User: The target is the phage head closure protein from Clostridium perfringens.

Target sequence: MMVNVGELKDKIEIYSIENVTDENTGIDTEKEVLKFTLRAKHQPMNGKEFYQNSSDNIEIFSKFLCRKRDISEKDIVVYNGKKFNIEFIEPIGMDFIKLHATYREV

Starting binder: FNLDDEKFKSALVTMEFKGQDYALRINFINTFKQIIEYAEEFLKEVTGESVKLSDIDYIILVEDLDGKKSYFKNKIIQ

Predicted structure:
């Protein structure tokens, strides 16, 4: 497995979802906290959704190849202003990962 | 109970074939055999070639009826 680091030309941001409790009210809220900014190779996918009900089929499937970091499948990938959910984190050798990610257009 | 009869409420199939990446999300109840058949049909539709999934790199993420996620993968030795 060879990774050409010169091909990591895209910029992605990784956010974690954290619960923050308001000290005045005791109410929990969720916030996105920037965890990493990384160089990545964006690999778009030819994708299709199979539904039994009518709905817009506008899910975008991508892979992001980047250096290995402590990233959770619960984290959010931001690329070109779009928030992708992480479906799977594929190990690539010892030093790299490939994030399998999806974004649903409205 | 037969393992071939296990049902999944959703699947996401990612595939690499001839240097291209393909994804199929299935949002209804399926068996593993049906997931494979849908993926092969999708590849034939988009590539024009009849391809057995056993011959390519893939990762299949499934969610069972209880919401438990599992992964199946195939990696071809280079």
């Amino acid at each position: 497995m060879m990774v050409n680091v010169g091909e990591l030309k895209d910029k992605i941001e990784i956010y974690s979802i954290e619960n923050v409790t308001d000290e005045n009210t005791g109410i929990d809220t969720e916030k996105e906290v920037l965890k990493f900014t990384l160089r990545a190779k964006h690999q778009p996918m030819n994708g299709k959704e199979f539904y039994q009900n009518s709905s817009d089929n506008i899910e975008i499937f991508s892979k992001f190849l980047c250096r290995k970091r402590d990233i959770s499948e619960k984290d959010i990938v931001v690329y070109n202003g779009k928030k992708f959910n992480i479906e799977f984190i594929e190990p690539i050798g010892m030093d790299f990962i490939k994030l399998h990610a999806t974004y649903r257009e409205v | 109970f037969n393992l071939d009869d296990e049902k999944f409420k959703s699947a996401l199939v990612t595939m690499e074939f001839k240097g291209q990446d393909y994804a199929l999300r299935i949002n209804f109840i399926n068996t593993f055999k049906q997931i494979i058949e849908y993926a092969e049909e999708f590849l034939k539709e988009v590539t024009g070639e009849s391809v057995k999934l056993s011959d390519i790199d893939y990762i299949i993420l499934v969610e069972d009826l209880d919401g438990k996620k599992s992964y199946f993968k195939n990696k071809i030795i280079q």

All structures and outcomes here are computed predictions, with no binding measured.

Is the binder predicted to bind better or worse after F28K and L61V? Its F28 touches target F50, Y51 and Q52, and its L61 touches target E87.

Reply: Better, by prediction, so this mutant becomes the incumbent, the design that further substitutions build on. K28 hydrogen-bonds to target Y51, V61 meets target F88, and binder T14 and K69 gain bonds to target H100 and E73. The added polar pairing may help.

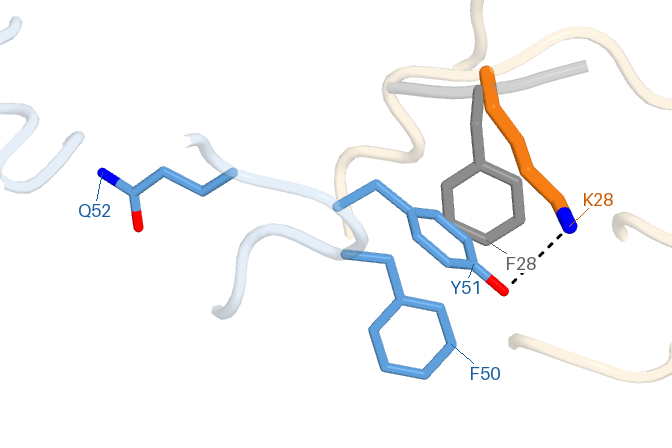
F28K beside target F50, Y51 and Q52, with the old side chain gray, the new orange and target residues blue. Each close-up shows one of several predicted models, with close polar atoms joined by dashes; the discussion ignores those that don't recur across predictions.

User: After L24H and R25N, is predicted binding more or less avid? L24 touches target K48 and F50; R25 pairs with their backbone and forms salt bridges with target E59 and E87.

Reply: Far less avid, the prediction suggests. No reliable pose emerges, perhaps because the substitutions unsettle the strand that pairs with the target.

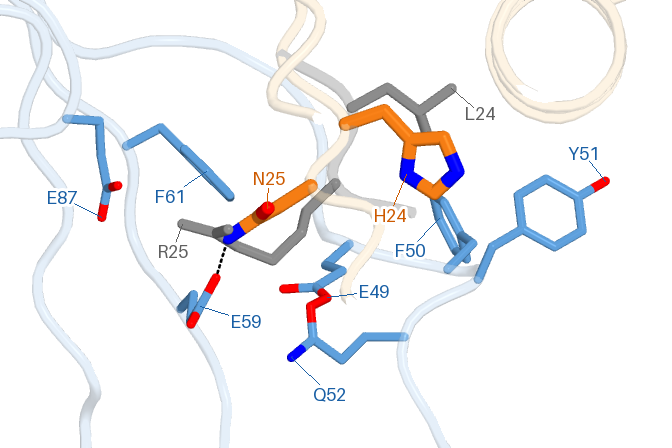
L24H and R25N near target F50, E59 and E87.

User: True or false: T14V with S50P would boost predicted affinity. T14 touches target M45 and hydrogen-bonds to target H100; binder S50 has no steady partner.

Reply: False; predicted affinity goes down. V14 keeps M45 but loses H100, which may prefer threonine's hydroxyl. P50 stays off the interface, though it could strain its loop.

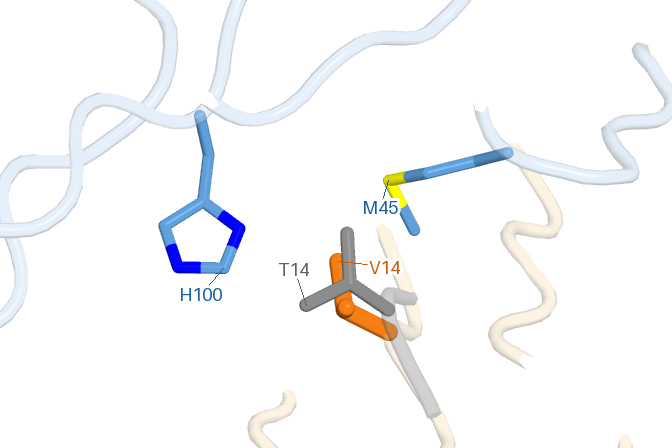
T14V beside target M45 and H100.

User: Which direction does modelled binding move with E45L and K69L? E45 forms a salt bridge with target K48, and K69 with target E73.

Reply: Sharply downward, in the prediction. Neither leucine holds a target contact, and binder A23 loses its backbone bond to target N46. Removing the charge pairs probably loosens the interface.

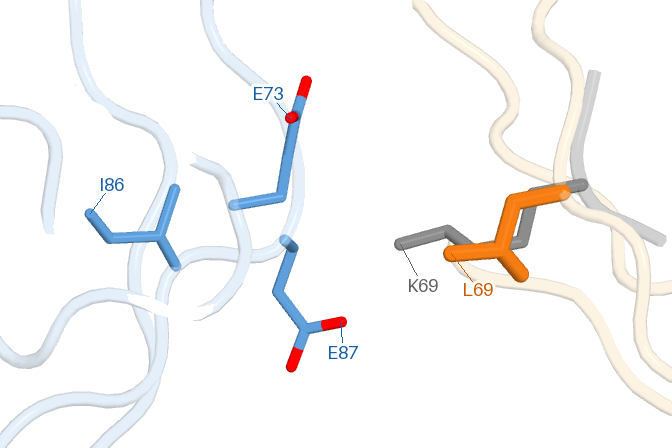
K69L near target E73, I86 and E87.

User: Would computed binding be better or worse after L12N and Y71E? L12 rests against target F61 and E87, and Y71 against target F88.

Reply: Much worse, as modelled, with no dependable placement. Polar replacements plausibly suit these aromatic surfaces poorly.

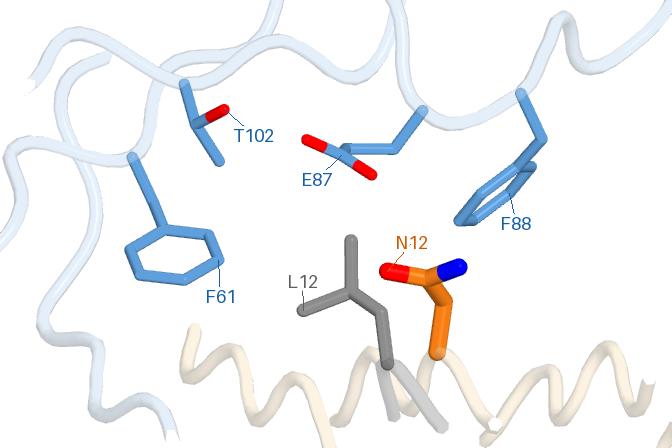
L12N near target F61, E87, F88 and T102.

User: Is expected binding more or less avid after T14V and Y71D? T14 contacts target M45 and H100, and Y71 contacts target F88.

Reply: Far less avid, by prediction. V14 touches M45 and F88, but D71 finds no partner and binder K69 loses its salt bridge. Aspartate probably cannot cover F88 as a ring does.

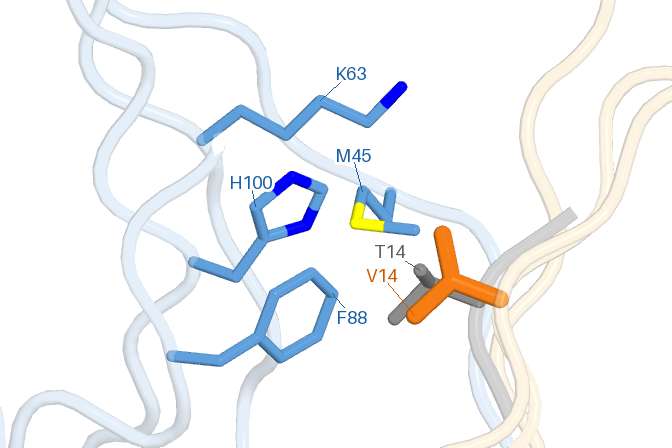
T14V among target M45, K63, F88 and H100.

User: True or false: Y22E with Y38S would raise predicted affinity. Y22 lies against target N46, and Y38, on the helix, against target F50.

Reply: False; computed affinity falls steeply. Both replacements only graze the target, so lost packing at either site may be responsible.

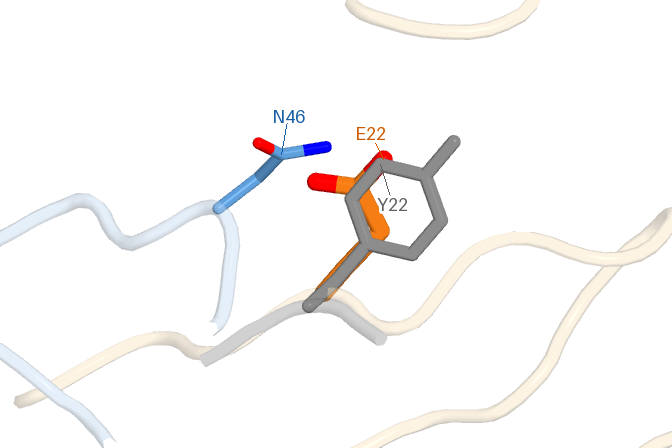
Y22E beside target N46.

User: Which way does predicted binding move with L24Y and Y71L? L24 contacts target K48 and F50, while Y71 covers target F88.

Reply: Downward, as modelled. Y24 keeps the same partners, but L71 scarcely reaches F88, and links to target H100 and E73 disappear. Poorer coverage around F88 may contribute.

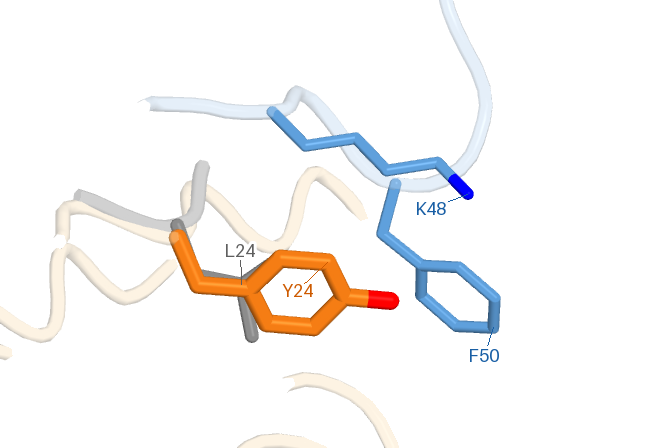
L24Y beside target K48 and F50.

User: Would modelled binding be better or worse after K28G and Y38A? K28 hydrogen-bonds to target Y51, and Y38 touches target F50.

Reply: Neither; predicted binding is similar, and the incumbent stays. G28 lets go, but A38 still touches F50 and binder N27 gains a hydrogen bond to that residue's backbone, possibly compensating.

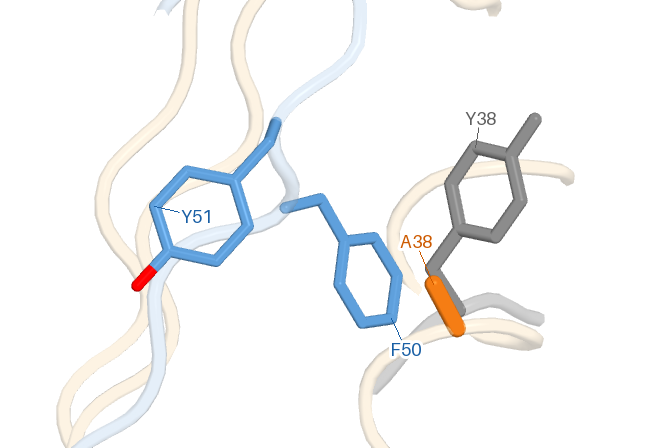
Y38A beside target F50 and Y51.

User: After K28G and K69I, is computed binding more or less avid? K28 contacts target Y51; K69 bonds to target E73 and the backbone of target E87.

Reply: Less avid, the prediction suggests. Neither replacement engages the target. Since K28G is tolerated alongside Y38A, losing K69's polar contacts is the likelier cause.

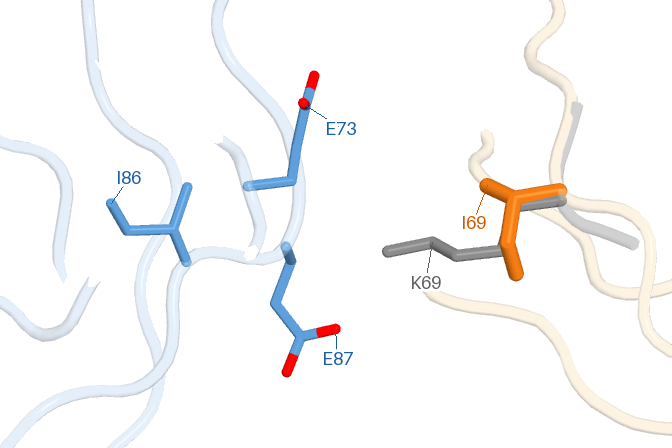
K69I near target E73, I86 and E87.

User: True or false: R25H with N27L would boost predicted affinity. R25 pairs with target E59 and E87, and N27 hydrogen-bonds to target E49.

Reply: False; expected affinity drops greatly. Both keep their backbone bonds, but H25 trades salt bridges for a hydrogen bond to E59, and L27 merely rests against E49. Leucine may suit that polar spot poorly, though neither substitution is isolated.

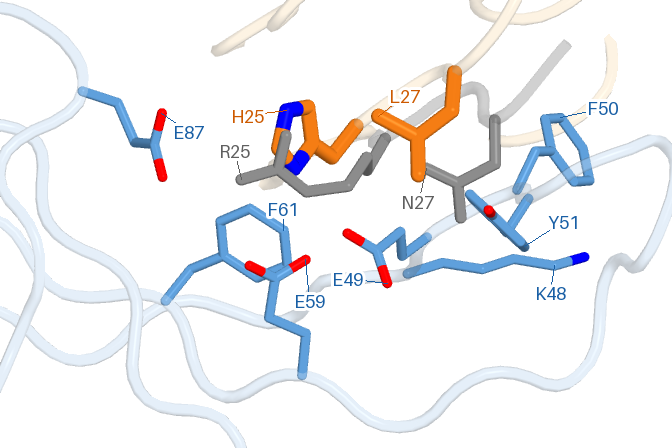
R25H and N27L near target E49, Y51, E59 and E87.

User: Which direction does computed binding move with A23Q and K69Y? A23 sits against target M45 and F61, bonding to the backbone of target N46 and K48; K69 pairs with target E73.

Reply: Steeply downward, by prediction, and the binder's placement becomes uncertain. Glutamine may be too large for alanine's niche, while tyrosine lacks the charge to pair with E73.

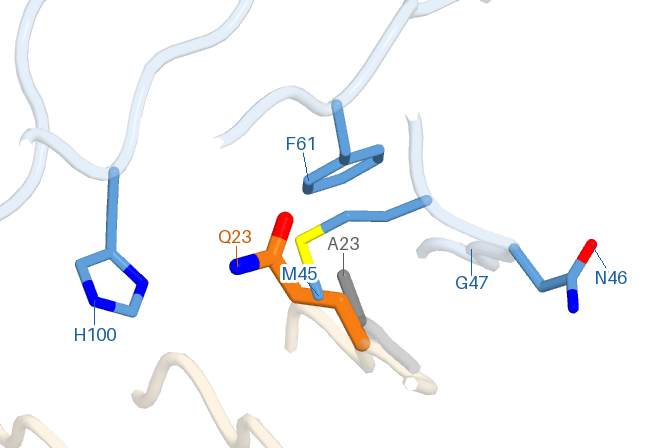
A23Q near target M45, N46 and F61.

User: Would predicted binding be better or worse after D21Y and K28F? D21 forms a salt bridge with target K63, and K28 hydrogen-bonds to target Y51.

Reply: Much worse, as modelled. Both bonds vanish. Y21 lies against target Q43 and M45, and F28 against target F50 and Y51, while binder T14 shifts from target H100 to K63. The rings may disturb neighboring contacts.

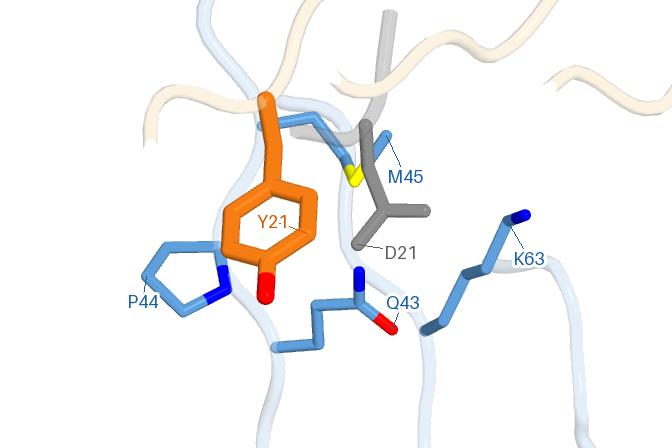
D21Y near target Q43, M45 and K63.

User: After L24R and K52E, is expected binding more or less avid? L24 rests against target K48 and F50; binder K52 makes no lasting target contact.

Reply: Far less avid, by prediction. The binder shifts, leaving R24 just brushing target Y51 and Q52, and E52 still without a partner. Arginine may be repelled by K48, whose hydrocarbon stem suits leucine.

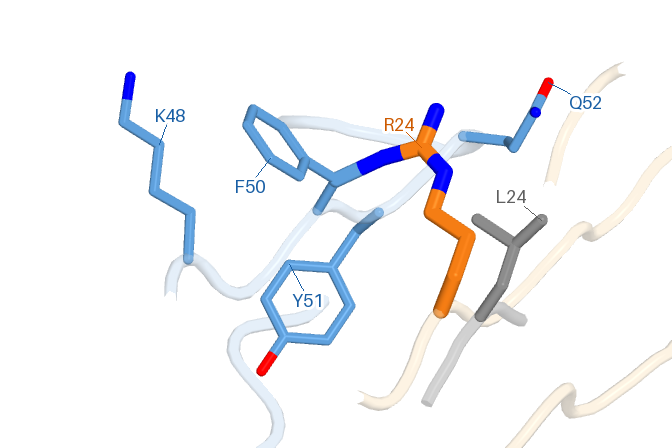
L24R near target K48, F50, Y51 and Q52.

User: True or false: Y38A with N74L would raise computed affinity. Y38 touches target F50, while binder N74 has no regular partner.

Reply: False; predicted affinity goes down. Neither replacement holds a target contact. Losing F50 may matter, since A38 keeps it in the tolerated mutant with K28G, but the contacts leave N74L's part unexplained.

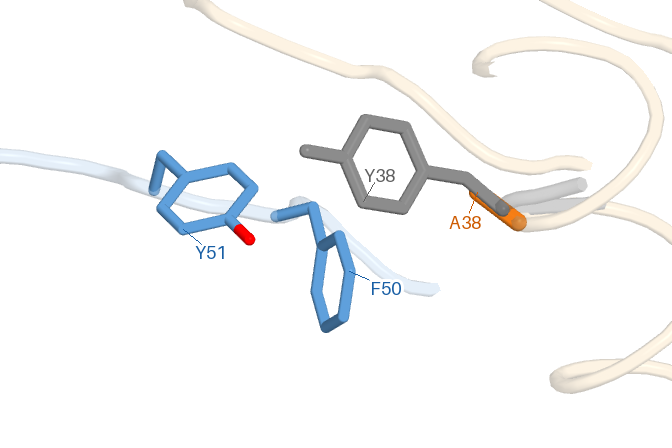
Y38A beside target F50 and Y51.

User: Which way does modelled binding move with L12W and R25V? L12 touches target F61 and E87; R25 lies against target E49 and F61 and forms salt bridges with target E59 and E87.

Reply: Upward, in the prediction, and this mutant becomes the incumbent. W12 spreads across target M45, F61, E87, H100 and T102, hydrogen-bonding to H100. V25 keeps the backbone bonds to target K48 and F50 and touches target E49 and I58. Salt bridges from binder positions 21, 25 and 75 disappear. Tryptophan's broad ring and valine's preference for strands may outweigh that loss, though their contributions cannot be separated.

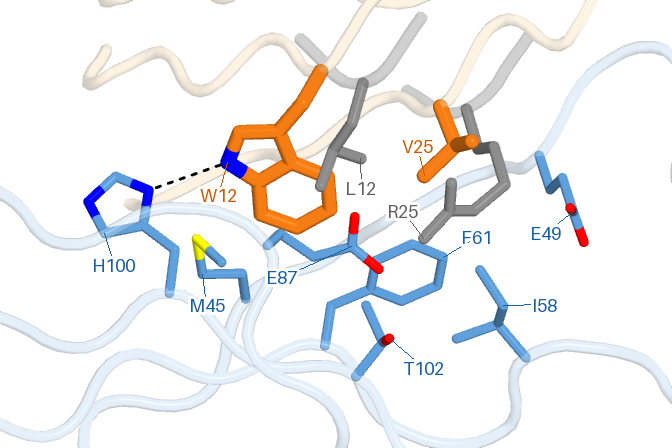
L12W and R25V among target M45, E49, I58, F61 and H100.

User: Would predicted binding be better or worse after L24Y and I26F? L24 contacts target K48 and F50, and I26 only skims F50.

Reply: Worse, as computed. Y24 keeps both partners and F26 settles against F50, but binder N27 loses its bonds to the backbone of target F50 and Y51. Two added rings may crowd the end of the strand.

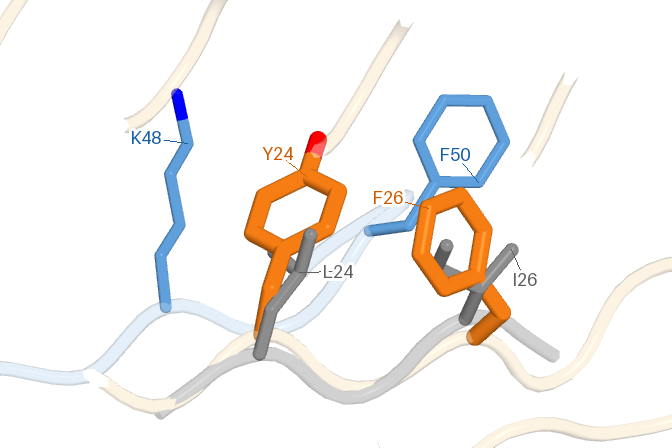
L24Y and I26F beside target K48 and F50.

User: After A23Y and L24V, is modelled binding more or less avid? A23 nestles against target M45 and F61, and L24 against target K48 and F50.

Reply: Far less avid, by prediction, with no trustworthy pose. Tyrosine probably cannot fit where alanine sits, although the shorter V24 could also contribute.

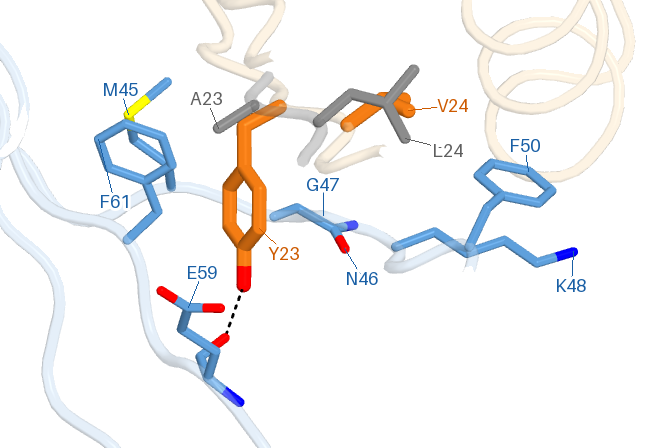
A23Y and L24V near target M45, K48, F50 and F61.

User: True or false: A23G with F42I would boost expected affinity. A23 touches target M45 and F61, while F42, on the helix, covers target G47 and K48.

Reply: False; predicted affinity falls sharply, and no clear arrangement emerges. Glycine removes alanine's methyl group and may loosen the strand, while isoleucine may be a poor substitute for F42's flat ring.

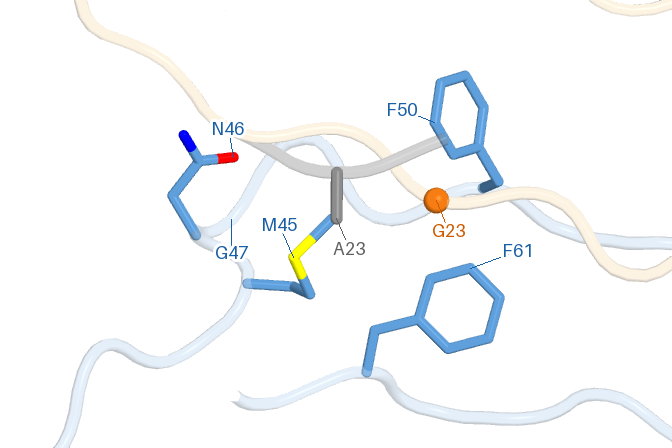
A23G near target M45, N46, G47 and F61.

User: Which design comes out best overall, and what does this target want from a binder?

Reply: The best carries L12W, R25V, F28K and L61V. It is predicted to bind far better than the starting binder, with a confidently modelled interface.

Final binder: FNLDDEKFKSAWVTMEFKGQDYALVINKINTFKQIIEYAEEFLKEVTGESVKLSDIDYIIVVEDLDGKKSYFKNKIIQ

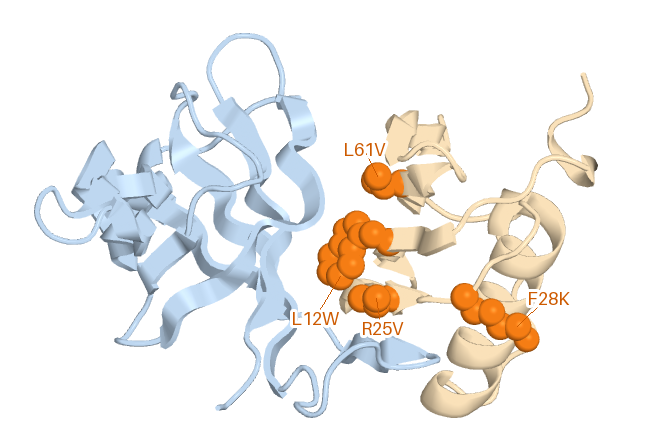
The final complex, with the target pale blue, the binder pale orange and side chains that differ from the start as orange spheres.

The predictions favor a binder strand whose backbone, at positions 21, 23, 25 and the adjoining 27, pairs with target N46, K48 and F50. Along it they favor tyrosine at 22, small alanine at 23, leucine at 24 and hydrogen-bonding asparagine at 27. Position 25 can do without a charge, at least when valine there accompanies tryptophan at 12, which covers the patch around target M45, F61 and H100.

Around this core, they favor threonine at 14, aromatic rings at 42 and 71 against target G47 and F88, and complementary charges: binder E45 with target K48, and binder K69 with target E73. Binder K28 and V61 help as a pair, though position 28 can tolerate change.

Because substitutions come in pairs, each preference is an inference. The predictions argue against resizing binder A23, putting a ring or positive charge at 24, replacing Y22 or Y71 with acids, and swapping the charges at 45 and 69 for hydrophobic side chains.